Q: The target is UPF0435 protein GWCH70_0415 from Bacillales: MDLSKKSAENVAYMVEKIKEKLKVLNFDAIKPSHFSEEWYDELKDIYEMVMRKNTFSPSEMQAIAEELGNLRKK

The starting nanobody, numbered sequentially along its chain, is: QVQLVESGGGLVQAEGSLRLSCLVSGDFSSNNFMGWYRQAPGKQREFVARINALKDEYYADSVRGRFTISKDNSKKTLYLQMGSLQPEDTAVYYCRLLYRGTYWGQGTQVTVSS

Folding the sequences together gives this model.
Amino acid sequence: MDLSKKSAENVAYMVEKIKEKLKVLNFDAIKPSHFSEEWYDELKDIYEMVMRKNTFSPSEMQAIAEELGNLRKK
Amino acid sequence: QVQLVESGGGLVQAEGSLRLSCLVSGDFSSNNFMGWYRQAPGKQREFVARINALKDEYYADSVRGRFTISKDNSKKTLYLQMGSLQPEDTAVYYCRLLYRGTYWGQGTQVTVSS
Repeated sequence: MDLSKKSAENVAYMVEKIKEKLKVLNFDAIKPSHFSEEWYDELKDIYEMVMRKNTFSPSEMQAIAEELGNLRKK
Repeated sequence: QVQLVESGGGLVQAEGSLRLSCLVSGDFSSNNFMGWYRQAPGKQREFVARINALKDEYYADSVRGRFTISKDNSKKTLYLQMGSLQPEDTAVYYCRLLYRGTYWGQGTQVTVSS
């Protein structure tokens, strides 16, 4: 998977991997179709941070959920 | 409604420093991406730095090690500390907020003379 290339498939991949790792109820309602390529770099930044970290506090999980919400299509 | 106002630009000699500020007003959550972009004459606007809600910092290669982004949520202010400035850093610098859409400030001019 070459995430340096912007694509709808890479958006979907990143969203699903974030959801798998975090397993938070608010994330269950988030679907790949809610995201466009418009903010691909920002989504990739969240993805890389989530994949790098081993644990998340409740406040960190809330911050991530809100940032993902801000990246959704209007 | 959200509004962004940049300040702190100006004329500085090469190797000098400046600190830019971006004050955000209006109704918004602090859990967002904020960043700095710049546009030099005759060039496209380019990414400089951004910071997320967990305060992870991301930089363009051209500024890494010289610029530092930070934010103070209590003051609703985003900062860019620019050090070791060079003439190629001359540009209008824009603050951007990504909060259910994209908000831009009007920009602040930074001019670096040799």

A: All structures and binding effects here are computed estimates that experiments have yet to confirm.

Q: Would a candidate with L to I at position 98 outcompete the starting binder?

A: Plausibly not; they are predicted to be evenly matched. In the binder's CDR3 loop, either side chain rests against target W39, E42 and L71, so these equally sized hydrophobic residues seem interchangeable here. The starting binder remains the working design.

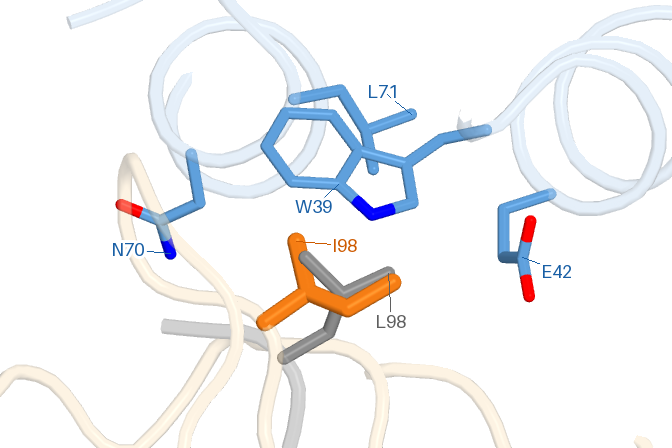
L to I at position 98 near target W39, E42 and L71, with the old side chain gray, the new one orange and target residues blue. The close-ups each come from a single predicted structure, whose polar contacts are dashed; the text follows the consensus of the predictions, so the two can differ.

Q: True or false: D to F at position 56 would boost affinity.

A: True, predicted affinity goes up. This CDR2 residue gives up a salt bridge with target R52 to lie against target M49 and K53. Methionine and lysine's hydrocarbon stem probably offer the ring a useful nonpolar surface. The swap is kept.

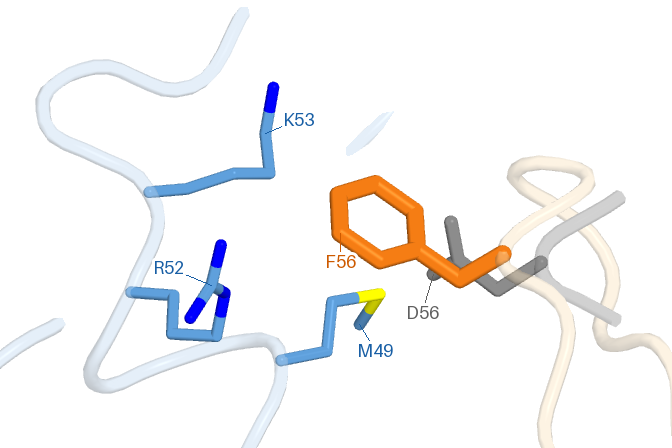
D to F at position 56, with target M49, R52 and K53.

Q: N to S at position 32 plus N to L at position 52: good idea or bad idea for binding?

A: Bad idea; predicted binding drops. In CDR1, serine hydrogen-bonds to target E67, which asparagine only grazed. In CDR2, position 52 trades contact with E67 for target M49 and A63, while binder F33 loses target D45. Neither swap can be blamed alone, and neither is kept.

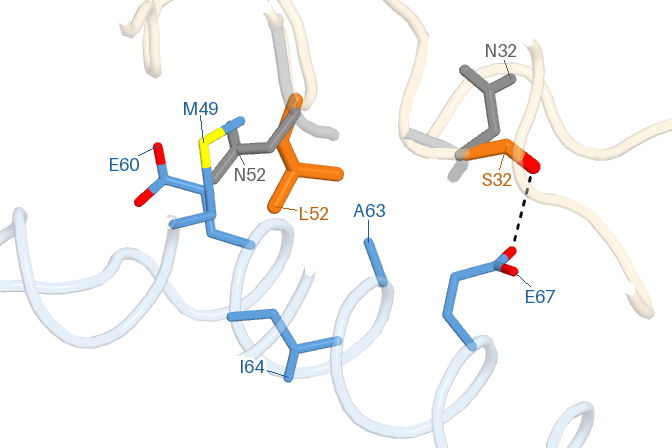
N to S at position 32 and N to L at position 52 near target M49, A63 and E67, with the old binder overlaid on the new pose.

Q: Suppose N to S at position 32 came with F to P at position 33. Would this be a poorer binder?

A: Yes, a poorer one, as modelled. Binder F33, in CDR1, normally sits against target E42, D45, I46 and E67. This candidate cannot be placed reliably on the target, so its new contacts are unknown.

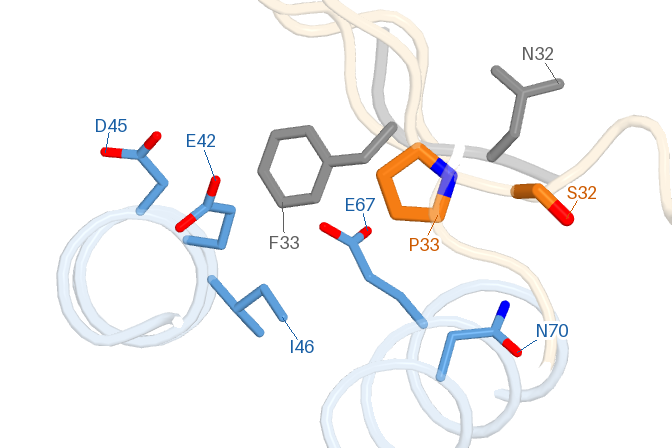
N to S at position 32 and F to P at position 33, with target E42, D45, I46 and E67.

Q: Would F to P at position 33 alone outcompete the working design?

A: No, it is predicted to lose. Its placement is again uncertain. Proline probably cannot cover the surface that the aromatic ring spans, and it may also constrain the backbone unfavorably.

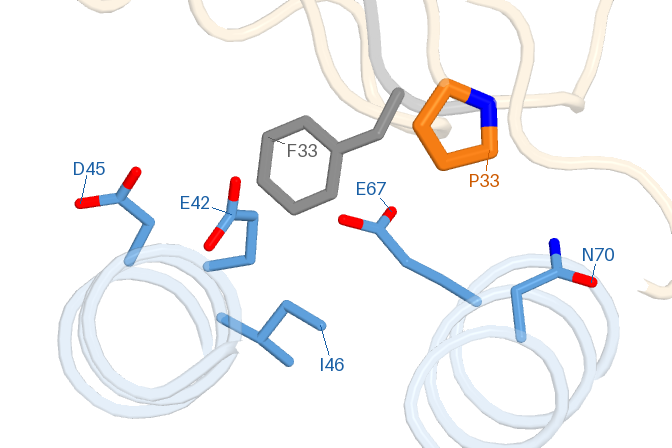
F to P at position 33, with target E42, D45, I46 and E67.

Q: True or false: L to I at position 54 plus Y to F at position 58 would boost affinity.

A: True, computed affinity rises. Isoleucine keeps leucine's contacts with target M49, K53, E60 and I64. Without its hydroxyl, position 58 loses a hydrogen bond to the backbone of target D45, but still lies against that residue and now reaches M49. Binder N52 also gains a hydrogen bond to target E67. CDR2 may fit more snugly, though the credit cannot be divided. Both swaps are kept.

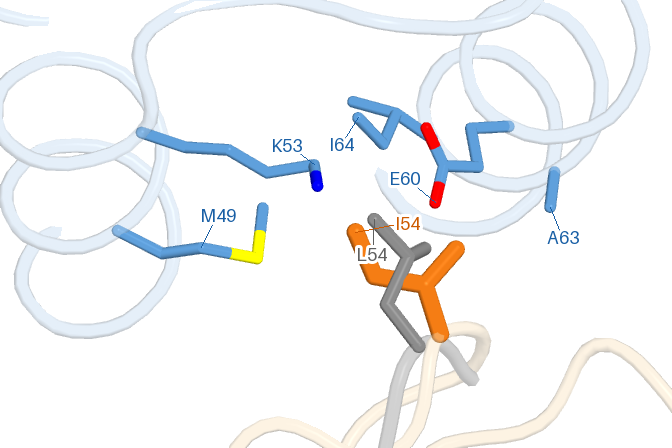
L to I at position 54, with target M49, K53, E60 and I64.

Q: F to D at position 56, restoring the original residue: good idea or bad?

A: Bad idea; predicted binding drops sharply. No dependable pose emerges, but removing the ring from target M49 and K53 is a likely cause.

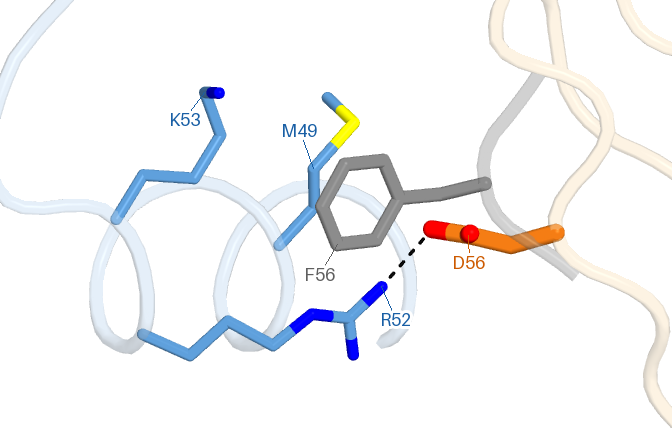
F to D at position 56, with target M49, R52 and K53.

Q: Suppose the updated working design carried N to S at position 32 and F to P at position 33. Would it bind more poorly?

A: Yes, far more poorly, by prediction. The ring that met target I46 and its acidic neighbors is gone, and the modelled complex is too uncertain to show what replaces it.

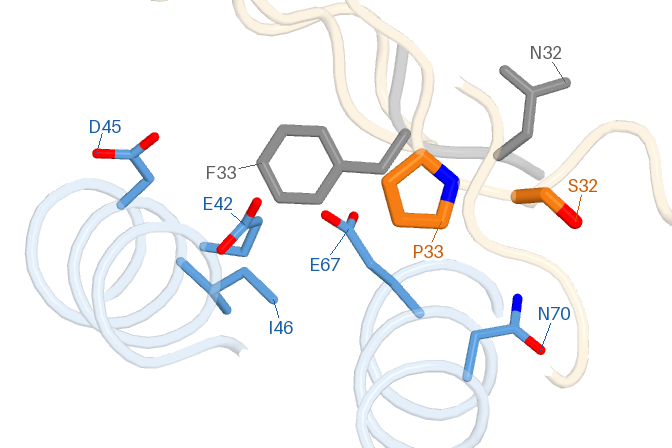
N to S at position 32 and F to P at position 33, near target E42, D45, I46 and E67.

Q: Would F to P at position 33 by itself outcompete this working design?

A: No, it is expected to lose heavily. Its contacts cannot be read with confidence, but proline evidently suffices for a large loss without the serine.

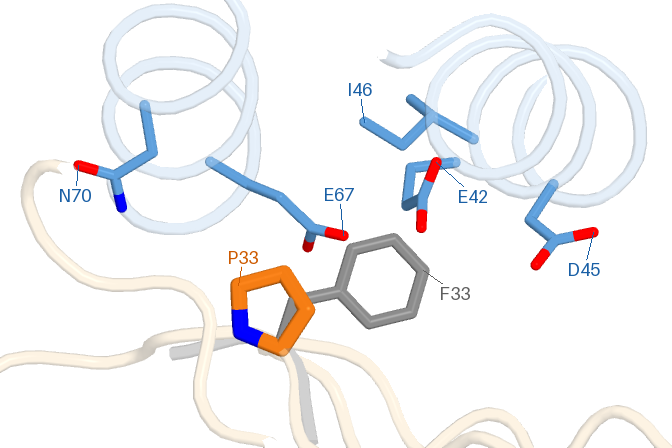
F to P at position 33, near target E42, D45, I46 and E67.

Q: True or false: N to S at position 32 by itself would boost affinity.

A: True, modelled affinity goes up. Asparagine skims target E67, and serine only brushes E67 and N70, so direct contact explains little. However, binder F33 gains target L71, and binder R50 adds a salt bridge to target E42. The smaller residue may let its neighbors settle. This swap is kept.

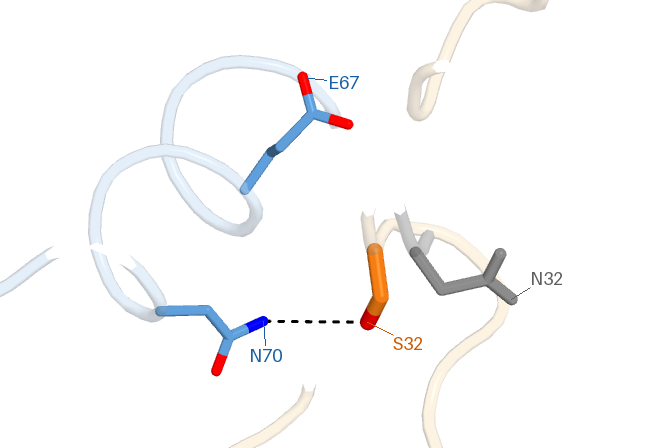
N to S at position 32, with target E67 and N70.

Q: N to L at position 52 with F to K at position 58: good idea or bad?

A: Bad idea; computed binding falls steeply. Leucine touches target D45, I46, M49 and E67 but cannot make asparagine's hydrogen bond to E67. Lysine replaces ring packing on D45 with a salt bridge. Meanwhile, binder S29, F33 and F56 lose contacts with target E66, D45 and K53, respectively. The gains apparently fail to cover the losses, though neither swap is isolated.

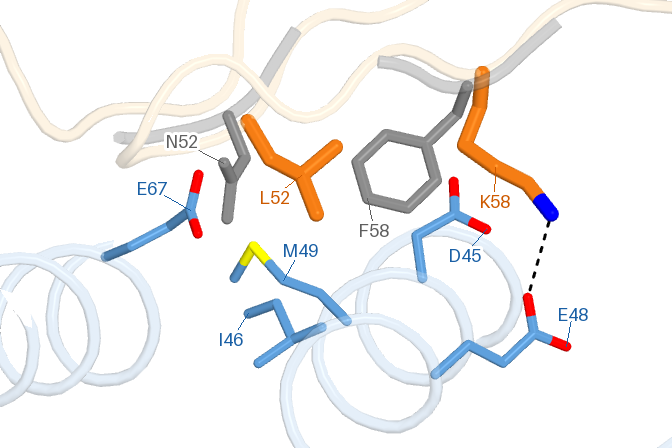
N to L at position 52 and F to K at position 58, with target D45, I46, M49 and E67.

Q: Suppose F to P at position 33 and I to L at position 54 were present. Would the binder be poorer?

A: Yes, it is predicted to be much poorer. There is no trustworthy pose to show whether position 54 still meets target M49 and I64. Proline is the likelier culprit, given its losses alone.

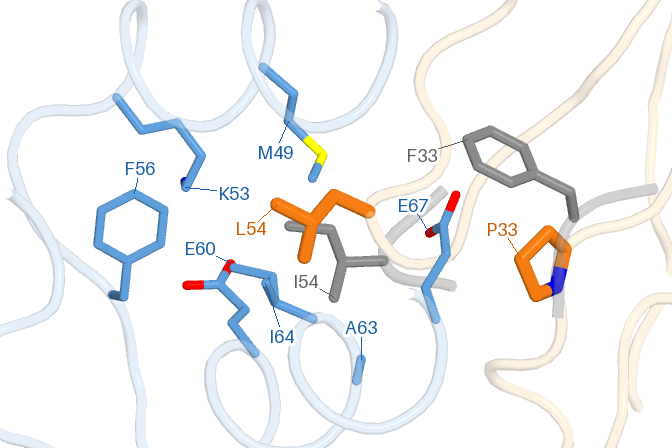
F to P at position 33 and I to L at position 54, with target M49, K53, I64 and E67.

Q: With binder S32 now in place, would F to D at position 56 outcompete the working design?

A: No, it is predicted to lose by a wide margin. Aspartate regains the salt bridge to target R52 but abandons target M49 and K53, and binder N52 loses its hold on target E67. Nonpolar packing again seems worth more here than a charge pair.

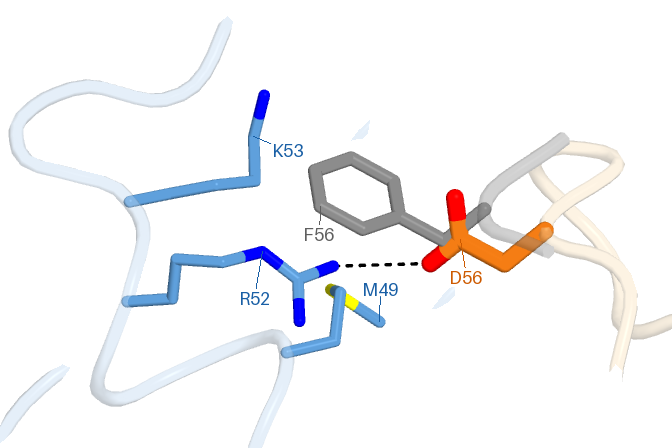
F to D at position 56, beside target M49, R52 and K53.

Q: True or false: L to V at position 98 would boost affinity.

A: False; predicted affinity goes down. Leucine now touches target W39 and E42, whereas valine reaches only W39, and binder R50 loses its bridge to E42. Since isoleucine was tolerated earlier, smaller size is a likelier problem than branching.

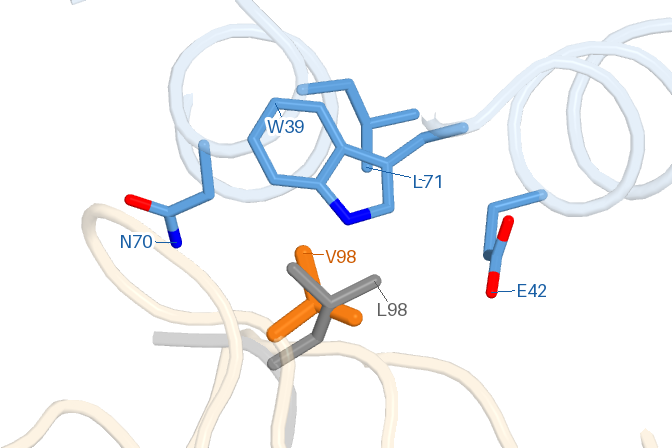
L to V at position 98, with target W39, E42 and L71.

Q: F to P at position 33 together with L to V at position 98: good idea or bad?

A: Bad idea; modelled binding drops. Proline retains target E42, E67 and L71 but misses D45 and I46, consistent with its shorter reach. Valine here touches target W39, E42 and L71, yet binder R50 loses its bridge to E42 and binder N52 its bond to E67.

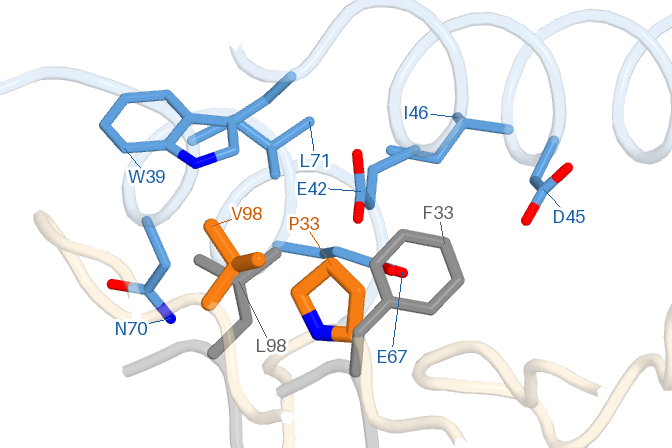
F to P at position 33 and L to V at position 98, with target W39, E42, I46 and L71.

Q: Suppose Y to M at position 99 were present. Would the binder be poorer?

A: Yes, poorer in the prediction. Both versions of this CDR3 residue merely graze target N70, which does not explain the drop. The effect may be indirect, as binder F33 loses target L71 and binder R50 its bridge to target E42.

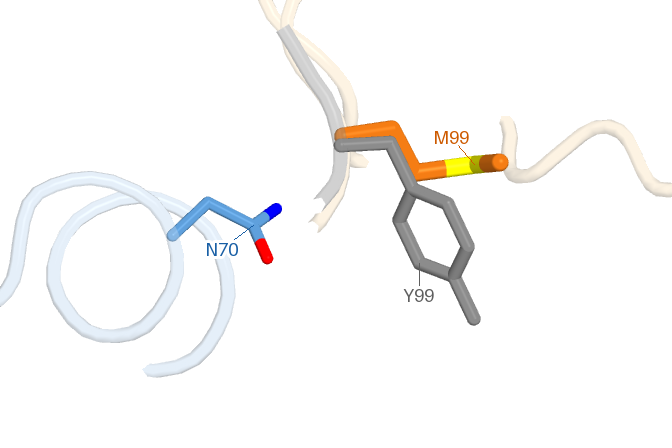
Y to M at position 99, with target N70.

Q: Which design comes out best overall?

A: The one carrying N to S at position 32, L to I at position 54, D to F at position 56 and Y to F at position 58. It is predicted to bind far better than the start, with moderate confidence in its interface: QVQLVESGGGLVQAEGSLRLSCLVSGDFSSNSFMGWYRQAPGKQREFVARINAIKFEFYADSVRGRFTISKDNSKKTLYLQMGSLQPEDTAVYYCRLLYRGTYWGQGTQVTVSS

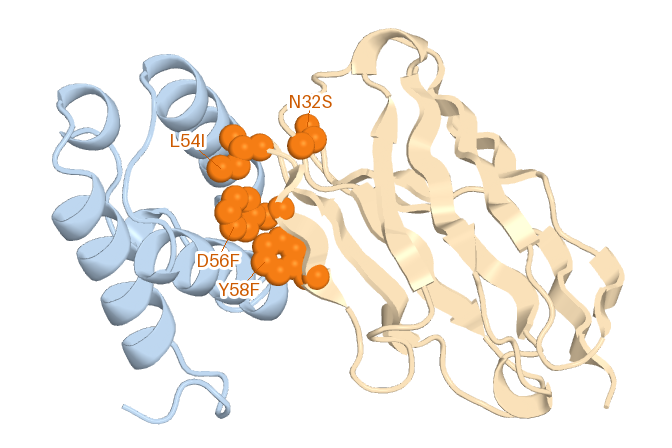
The final complex, with the target pale blue, the binder pale orange and side chains that differ from the start as orange spheres.

Q: What does this target want from a binder?

A: The predictions favor nonpolar packing across a largely helical, acidic surface, supported by polar partners. On the binder, that means aromatic F33 over target I46 and its neighbors, F56 on target M49 and K53, and I54 together with F58. Position 98 suits leucine or isoleucine against target W39. Binder R50 and R96 supply positive charge for target E42, with R50 also bridging to target D45, while binder S29 and N31 hydrogen-bond to target E66 and binder N52 to target E67. Binder S32 and Y99 are favored despite little direct contact.

The predictions disfavor proline at binder position 33, aspartate at 56, valine at 98 and methionine at 99. Leucine at 52 and lysine at 58 are also suspect, though they appear only in paired swaps.